# A nanobody against a helical face of a Fido domain protein

A cysteine, with its small, sulfur-bearing side chain, marks the binding site on this Fido domain-containing protein from Lacticaseibacillus. It lies on one of two helices that mix nonpolar side chains with polar and acidic ones. All structures here are computed, and each change in binding is a prediction rather than a measurement.

Target sequence: MKYLSQSELITINVCLQQEANQRASIRDAKALDYIVRSAHQDVFGQQLYANATDLAIFYFVKLIKKHVFNDGNKRTAYLSFLDCLALNHITFKPDSAQRRQLAELAIHVARVDGEPQSLWNEVKAIVQEMLIK

Starting nanobody: QVQLQESGGGLVQPGGSLRLSCAASGFTSGVLLSYWVRQAPEKGLEWVSTIFYVEDITYYKDSVKGRFTVSRDNAKNTLYLQMNSLKPEDAAQYYCATILRGSGGVPEYRGQGTQVTVSS

Predicted starting complex, target first:
């Protein structure tokens, strides 16, 4: 399974925001490092994010919740989610309704306090339904 | 190695149109994104437009929105910038750049550029 690098996450955000200085765009460099390393996390020899869908959901939720960049965190999360799926050969071509639903889902993730398991379960259910179709 | 070749620049009158091309070869993996930057004399590099290859999602500098369109032809490994309603402020050397998936996130390559001149 292929992962997004720190440099790729920074590049996505910088190119979204039309700004040249990548370091100036980062609000919380420790949070970014944590996300990149935690994507590889395993528990007792089993990967915590065991498939590309779960990994893509991880990037989506964590980039929003950790507020890694000064701006564009929701859009960065959305593009990182799509790129993670594509990098791992999962074809997903959201239609206009699905793109709107994912944008609303990003807002919802940002509004919920913390990262309760119910939030992770909700995001996973919505994403899985989109990918079946 | 990956090589990028820009073309399609030239001299146009204000209000005119040009289509820039960026032909790419030698890709060893999929493309994450491509972008256009420009440089006028005595100015730094200015970002113009980005295309993310997932769903061809595009972004534009505010001053070119509605006038410029970035697109690509995957079969030809070619990136395009359609420039309409050109203004003197658009005159610059235009460069394309491409970033590959899983590459560590830096621009892999940038071409020699193509000159756009807008004169009254």
């Amino acid at each position: 399974m292929k992962y997004l690098s720190q440099s790729e996450l920074i590049t996505i955000n910088v190119c979204l925001q039309q700004e040249a200085n990548q370091r100036a765009s980062i609000r919380d460099a420790k949070a970014l490092d944590y996300i990149v390393r935690s994507a590889h996390q395993d528990v007792f020899g089993q990967q915590l994010y065991a498939n590309a869908t779960d990994l893509a959901i991880f990037y989506f939720v964590k980039l929003i919740k950790k507020h890694v960049f000064n701006d564009g965190n929701k859009r960065t999360a959305y593009l990182s989610f799509l790129d993670c799926l594509a990098l791992n050969h999962i074809t997903f071509k959201p239609d206009s309704a699905q793109r709107r639903q994912l944008a609303e889902l990003a807002i919802h993730v940002a509004r919920v306090d913390g990262e309760p398991q119910s939030l992770w379960n909700e995001v996973k259910a919505i994403v899985q339904e989109m990918l079946i179709k | 190695q990956v090589q990028l070749q820009e073309s399609g620049g030239g001299l146009v009158q204000p209000g005119g149109s040009l289509r820039l091309s960026c032909a790419a070869s030698g890709f060893t993996s999929g493309v994450l994104l491509s972008y256009w930057v420009r440089q006028a004399p005595e100015k730094g590099l200015e970002w113009v437009s980005t295309i993310f290859y997932v769903e061809d999602i595009t972004y534009y500098k505010d001053s070119v929105k509605g006038r410029f369109t970035v697109s690509r032809d995957n079969a030809k490994n070619t990136l395009y910038l359609q420039m309409n309603s050109l203004k003197p402020e658009d005159a610059a050397q235009y460069y394309c750049a491409t970033i590959l998936r899983g590459s560590g996130g830096v621009p892999e390559y940038r071409g020699q550029g193509t000159q756009v001149t807008v004169s009254s």

Residues are numbered sequentially along each chain, not by an antibody scheme. The cysteine is target C15, on the helix that also carries S7, E8, I12, L16 and E19; the other helix supplies L79, L82, D83 and L87. The nanobody meets them with its three binding loops, CDR1 to CDR3, and part of its framework. Each trial edits the best design so far, beginning with the starting nanobody.

## Trial 1: V54S and G105Q

At first look, V54S with G105Q seems to hurt predicted binding. Binder V54, in CDR2, rests against target L82, while G105 in CDR3 only grazes the target around S7 and E8. Serine gives up nonpolar surface and glutamine adds bulk where there was no side chain. Either could be costly, but the variant cannot be placed reliably on the target, and both edits are dropped.

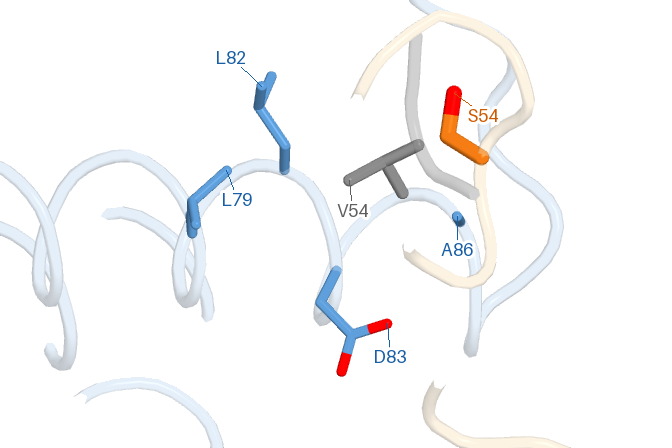
Binder edit V54S, with the old side chain in gray, the new one in orange, and target L79, L82, D83 and A86 in blue. Only one of the repeated predictions is pictured each time, with dashes for its possible hydrogen bonds; the description keeps to bonds found in a majority of the models.

## Trial 2: T50M, V54I and G105Q

Together, T50M, V54I and G105Q probably impair binding, as modelled. Binder T50, in CDR2, hardly reaches target C15, and methionine is considerably longer. Isoleucine keeps the nonpolar character of V54 opposite target L82. G105Q is shared with the previous trial and so falls under suspicion, but it is not isolated, and no dependable complex emerges. The starting design stays.

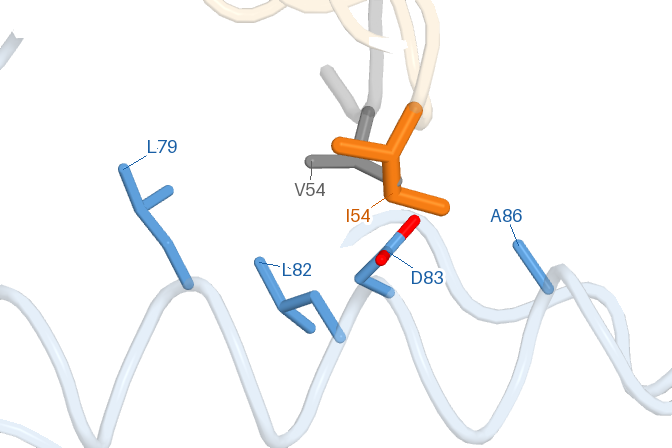
Binder edit V54I beside target L79, L82, D83 and A86.

## Trial 3: L32I, L33H and S103G

L32I, L33H and S103G: a much worse binder, by prediction. In CDR1, binder L32 lies against target I12 and D83, and L33 covers target C15; S103 in CDR3 merely brushes target E8. A polar histidine may suit the cysteine poorly, although altered branching or a looser CDR3 could also contribute. The new contacts are uncertain, and none of the edits is kept.

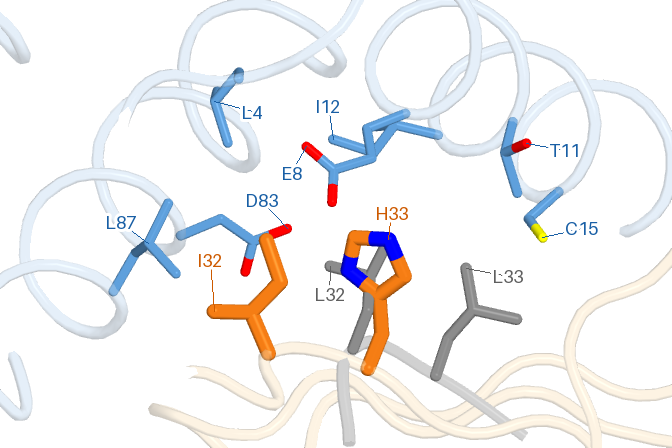
Binder edits L32I and L33H among target E8, T11, I12, C15 and D83.

## Trial 4: R101E

R101E seems to hurt predicted binding severely. Binder R101, in CDR3, forms a salt bridge with target D83 and leans on target L87. Glutamate shortens the side chain and reverses its charge. No reliable complex is found, but the natural inference is that attraction to an acidic patch has become repulsion. Arginine stays.

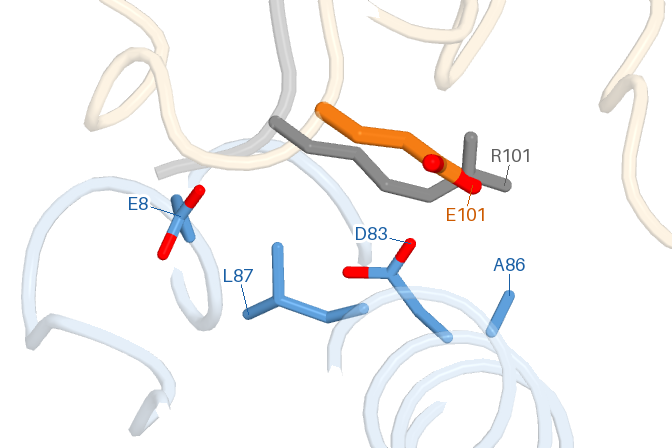
Binder edit R101E near target E8, D83, A86 and L87.

## Trial 5: T50I and V54M

T50I with V54M probably impairs computed binding. Both edits enlarge the nonpolar surface of CDR2, one at the fringe of target C15 and the other where valine meets target L82. Added hydrophobicity is evidently not sufficient here. With no trustworthy placement of the variant, the contacts offer no further explanation, and the pair is set aside.

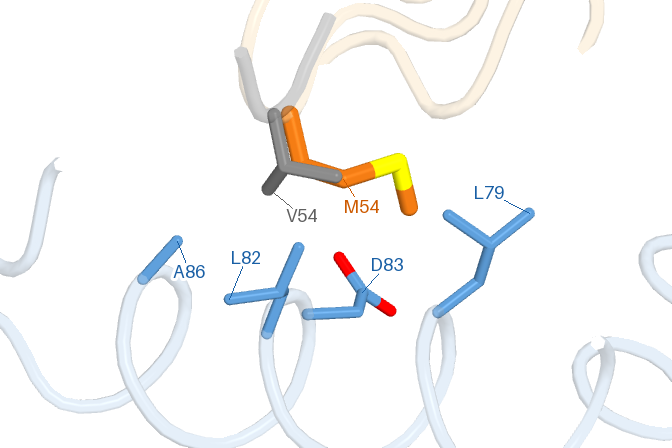
Binder edit V54M with target L79, L82, D83 and A86.

## Trial 6: L33Q and E55D

L33Q and E55D: a far weaker binder in the prediction. Glutamine puts a polar amide where binder L33 covers target C15. In CDR2, aspartate keeps the charge of E55 but shortens a side chain that lies along target K93 and P94. Either change might loosen the fit; the variant's position is too uncertain to tell. Neither is carried forward.

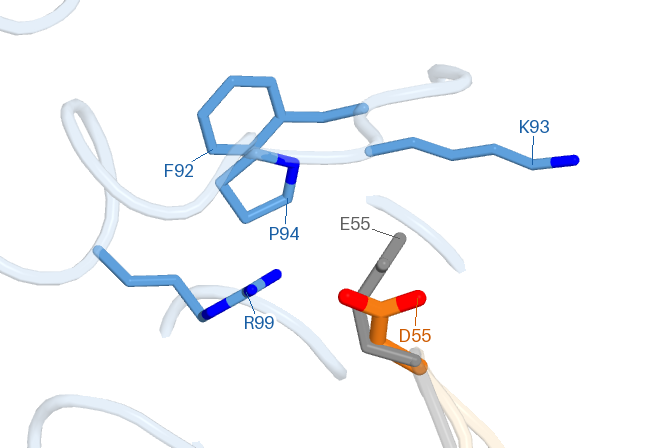
Binder edit E55D, with the variant laid onto the earlier design's pose, near target F92, K93, P94 and R99.

## Trial 7: L32K

On its own, L32K appears to do great harm to predicted binding. Binder L32 touches both target I12 and D83, so a lysine could in principle pair with the aspartate, yet no convincing complex results. A likely reason is that a charge beside I12 loses more in hydration than it recovers from the nearby acid. The edit is discarded.

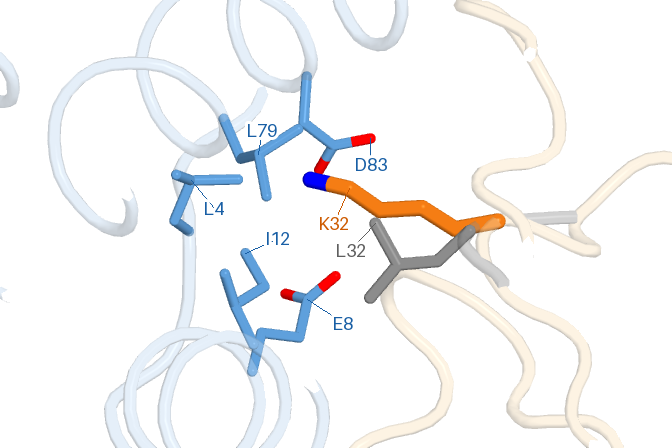
Binder edit L32K, with the variant superimposed on the earlier design's pose, among target L4, E8, I12, L79 and D83.

## Trial 8: V54W and G105N

V54W with G105N probably makes no difference to predicted binding. Where valine meets target L82, tryptophan also spreads over target I12, L79, D83 and A86; binder N105 only skims target S7. Binder R101 gains a salt bridge to target E8, but binder L32 trades target I12 and D83 for T11, and binder F52 loses target L16. The gains and losses may cancel, and the starting design remains the best so far.

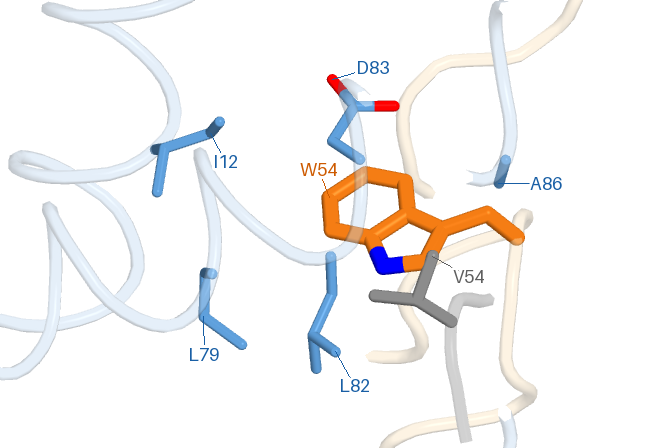
Binder edit V54W against target I12, L79, L82, D83 and A86.

## Trial 9: G30S

G30S: a better binder, as predicted. Neither glycine nor serine at this CDR1 position makes a lasting contact with the target. Elsewhere, binder V106 settles against target S7 and E8, while binder L32 and R101 lose their packing against target D83. Serine permits fewer backbone conformations than glycine and may steady the loop, though the contacts do not directly explain the gain. G30S is carried forward.

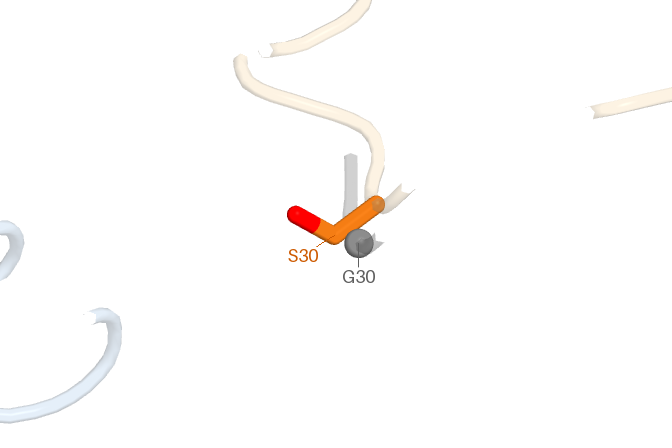
Binder edit G30S, with no target residue close enough to be drawn.

## Trial 10: F52N

F52N looks very damaging to modelled binding. The ring of binder F52, in CDR2, spans target I12, C15, L16 and L79, a nonpolar patch built from both helices. Asparagine is smaller and its amide needs hydrogen-bond partners, which these side chains scarcely offer. That mismatch plausibly explains why the variant finds no well-defined seat. The edit is rejected.

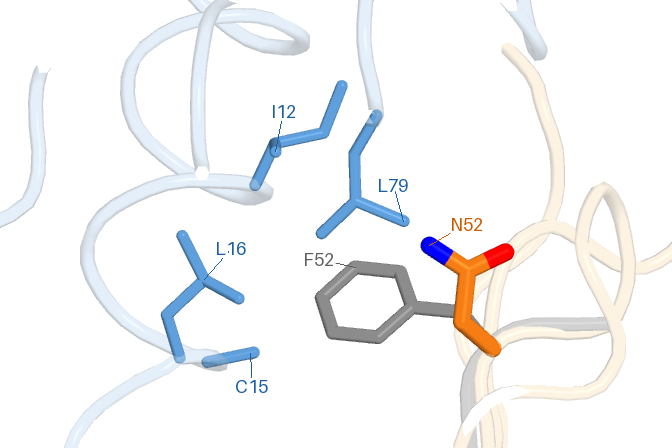
Binder edit F52N, with the variant laid onto the earlier design's pose, beside target I12, C15, L16 and L79.

## Trial 11: E55D and I99L

E55D with I99L probably impairs binding, by a wide computed margin. At binder position 55, contact with target K93 and P94 gives way to a hydrogen bond to target Y78, plus a salt bridge and backbone hydrogen bond to target R99. The binder's own residue 99, in CDR3, stays against target T11. Binder I57 loses target L79 as binder W47 gains target E19. These contacts do not account for so large a loss, a reminder that new polar bonds need not bring a net gain. Both edits are dropped.

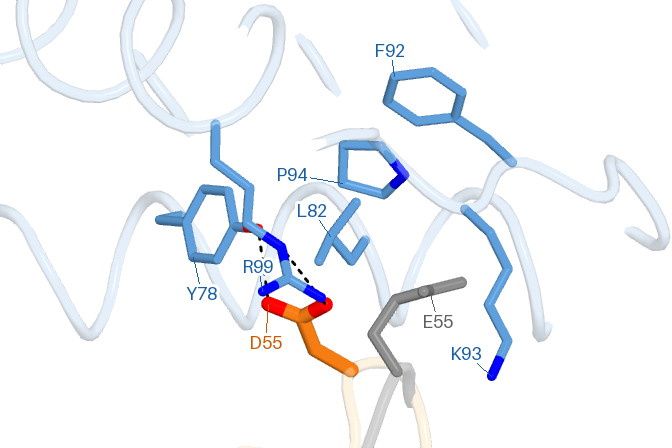
Binder edit E55D with target Y78, K93, P94 and R99.

## Trial 12: T50R and I57L

T50R and I57L: a much poorer predicted binder. Arginine reaches past the threonine it replaces, lying against target C15 and hydrogen-bonding to target Q18; leucine keeps the CDR2 contact of I57 with target L79. Binder W47, Y59 and Y60 pick up target E19, but W47 loses target Q18, F52 loses target L16, and I99 loses target T11. A long, charged side chain may disturb more packing than it supplies, although its effect is not isolated. Neither edit is kept.

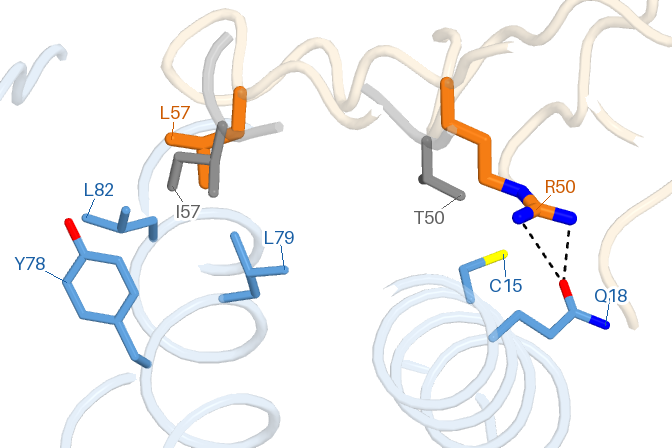
Binder edits I57L and T50R near target C15, Q18, Y78, L79 and L82.

## Trial 13: F52L, Y59M and V106L

Taken together, F52L, Y59M and V106L seem to help predicted binding. The nanobody shifts on the target. Binder L52 retains only target C15 from the patch that phenylalanine covered. Also in CDR2, M59 lies along target C15, Q18 and E19, whereas tyrosine met L16. In CDR3, L106 holds target S7 and E8 as valine did. Binder V54 gains target L79 and E55 exchanges target K93 for Y78, while binder L32 and L33 release target I12 and C15.

Flexible methionine may follow the helix better than a rigid ring, but the gain belongs to the set. All three edits are carried forward.

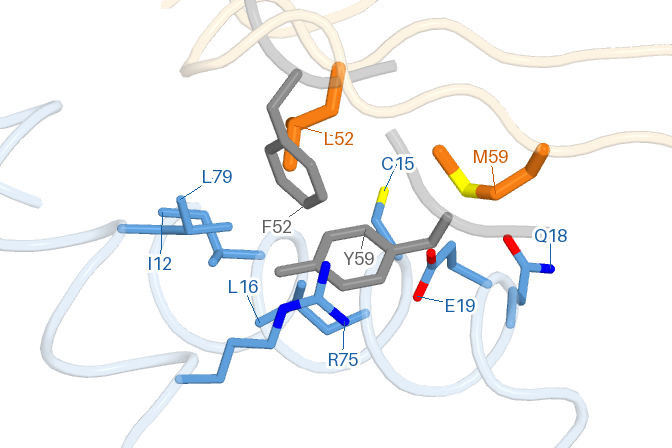
Binder edits F52L and Y59M among target I12, C15, L16, Q18, E19 and L79.

## Trial 14: L32F and V54I

L32F with V54I probably improves binding, as computed. Binder L32 by now touches target E8 and T11; phenylalanine keeps both and extends to I12. Binder I54 holds only target D83, where valine also met L79 and L82. The nanobody shifts again: framework W47 hydrogen-bonds to target Q18 and meets E19, and binder M59 reaches target L16, while binder L52 and E55 let go of target C15 and Y78. The broad ring may cover the helix more fully, though the edits are not tested apart. Both join the best design so far.

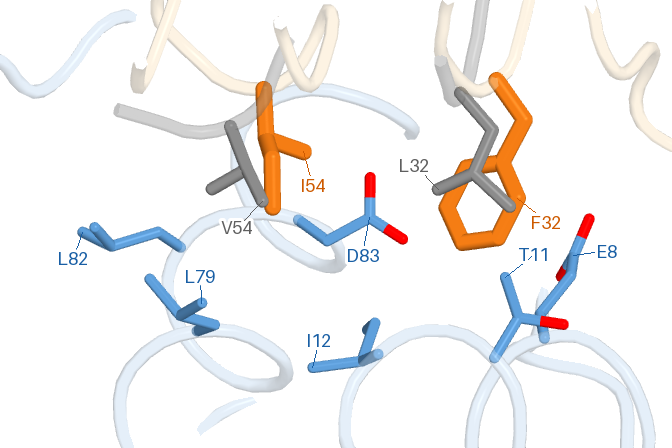
Binder edits L32F and V54I with target E8, T11, I12, L79, L82 and D83.

## Trial 15: M59Y

M59Y: a far worse binder, according to the prediction. Binder M59 runs across target C15, L16 and E19, and restoring the original tyrosine leaves no credible complex. Since earlier designs accommodate tyrosine, the preference probably depends on context: the shifted interface seems to need a slender, flexible side chain here. Methionine stays.

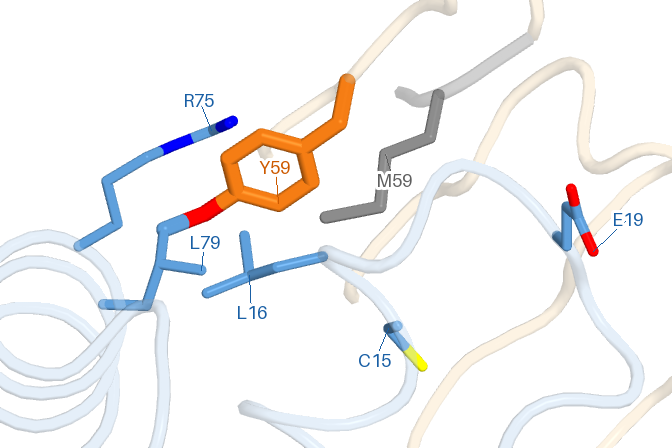
Binder edit M59Y beside target C15, L16, E19, R75 and L79.

## Trial 16: L33Q and M59Y

L33Q with M59Y seems to hurt modelled binding greatly. Binder residue 33 is marginal before and after, with glutamine just brushing target T11. Tyrosine meets target C15 and hydrogen-bonds to Q18, but lacks methionine's contacts with target L16 and E19. The nanobody moves, and although CDR2 regains some earlier contacts, binder W47 loses target Q18 and E19. Tyrosine may be taking Q18 at the tryptophan's expense. The pair is discarded.

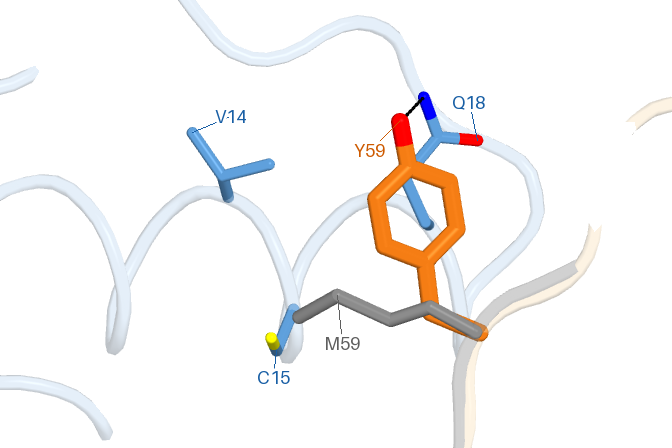
Binder edit M59Y, with the old binder laid onto the new pose, near target V14, C15 and Q18.

## Trial 17: F32N and I57V

F32N with I57V probably impairs binding, and the predicted loss is large. Binder F32 covers target E8, T11 and I12, whereas binder I57 only grazes target L79 and L82. Replacing the ring with a small polar amide is the likelier cause, in keeping with L32K, but the edits come together and the new arrangement is unresolved. Neither is adopted.

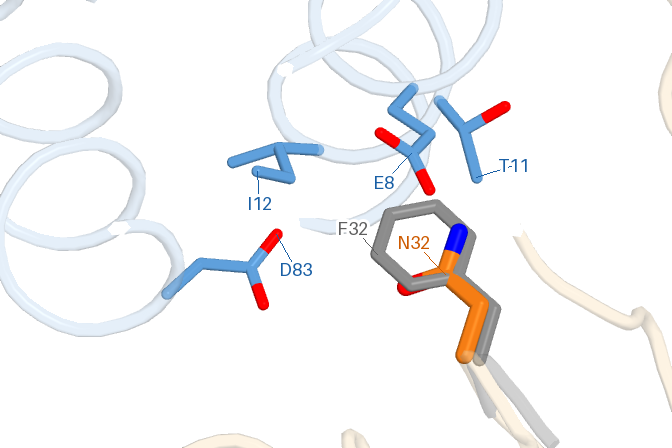
Binder edit F32N with target E8, T11, I12 and D83.

## The final design

The best design overall comes from trial 14. It carries G30S, L32F, F52L, V54I, Y59M and V106L, has a confidently modelled interface, and is predicted to bind far better than the starting nanobody.

Final sequence: QVQLQESGGGLVQPGGSLRLSCAASGFTSSVFLSYWVRQAPEKGLEWVSTILYIEDITMYKDSVKGRFTVSRDNAKNTLYLQMNSLKPEDAAQYYCATILRGSGGLPEYRGQGTQVTVSS

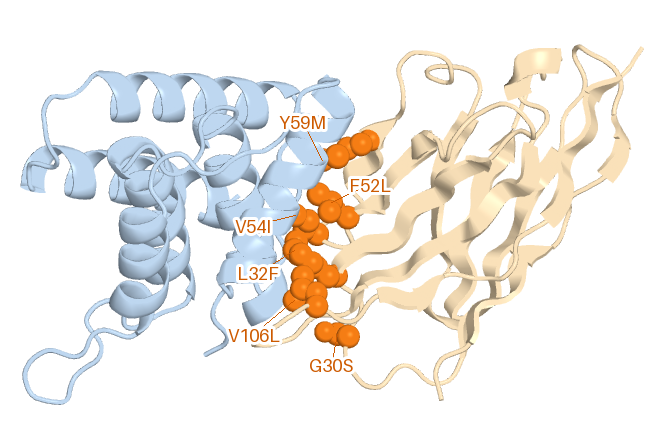
The whole final complex, with the target in pale blue, the binder in pale orange, and side chains that differ from the start as orange spheres.

## What this target wants from a binder

The predictions favor nonpolar cover along the helix bearing the cysteine. An aromatic ring at binder position 32 lies over target E8, T11 and I12, and a flexible methionine at binder position 59 follows target C15, L16 and E19. Framework W47 adds packing and a hydrogen bond at target Q18.

They also favor a positive charge at binder position 101, where arginine bridges target E8 and D83 across the two helices. Binder Y60, G102 and G104 make backbone hydrogen bonds to target E19, S5 and S7, respectively. Aliphatic side chains complete the fit, with binder I54 against target D83 and binder L106 against target S7 and E8. Serine is preferred to glycine at binder position 30, despite making no steady contact.

The clearest things to avoid in the binder are an acid at 101, lysine at 32, asparagine at 52 while that position covers the nonpolar patch, and tyrosine at 59 once the interface has shifted. Larger residues at 50, polar ones at 33, aspartate at 55 and glutamine at 105 appear only in losing combinations, so the case against each is weaker. Throughout, a new contact has to be weighed against the packing it displaces.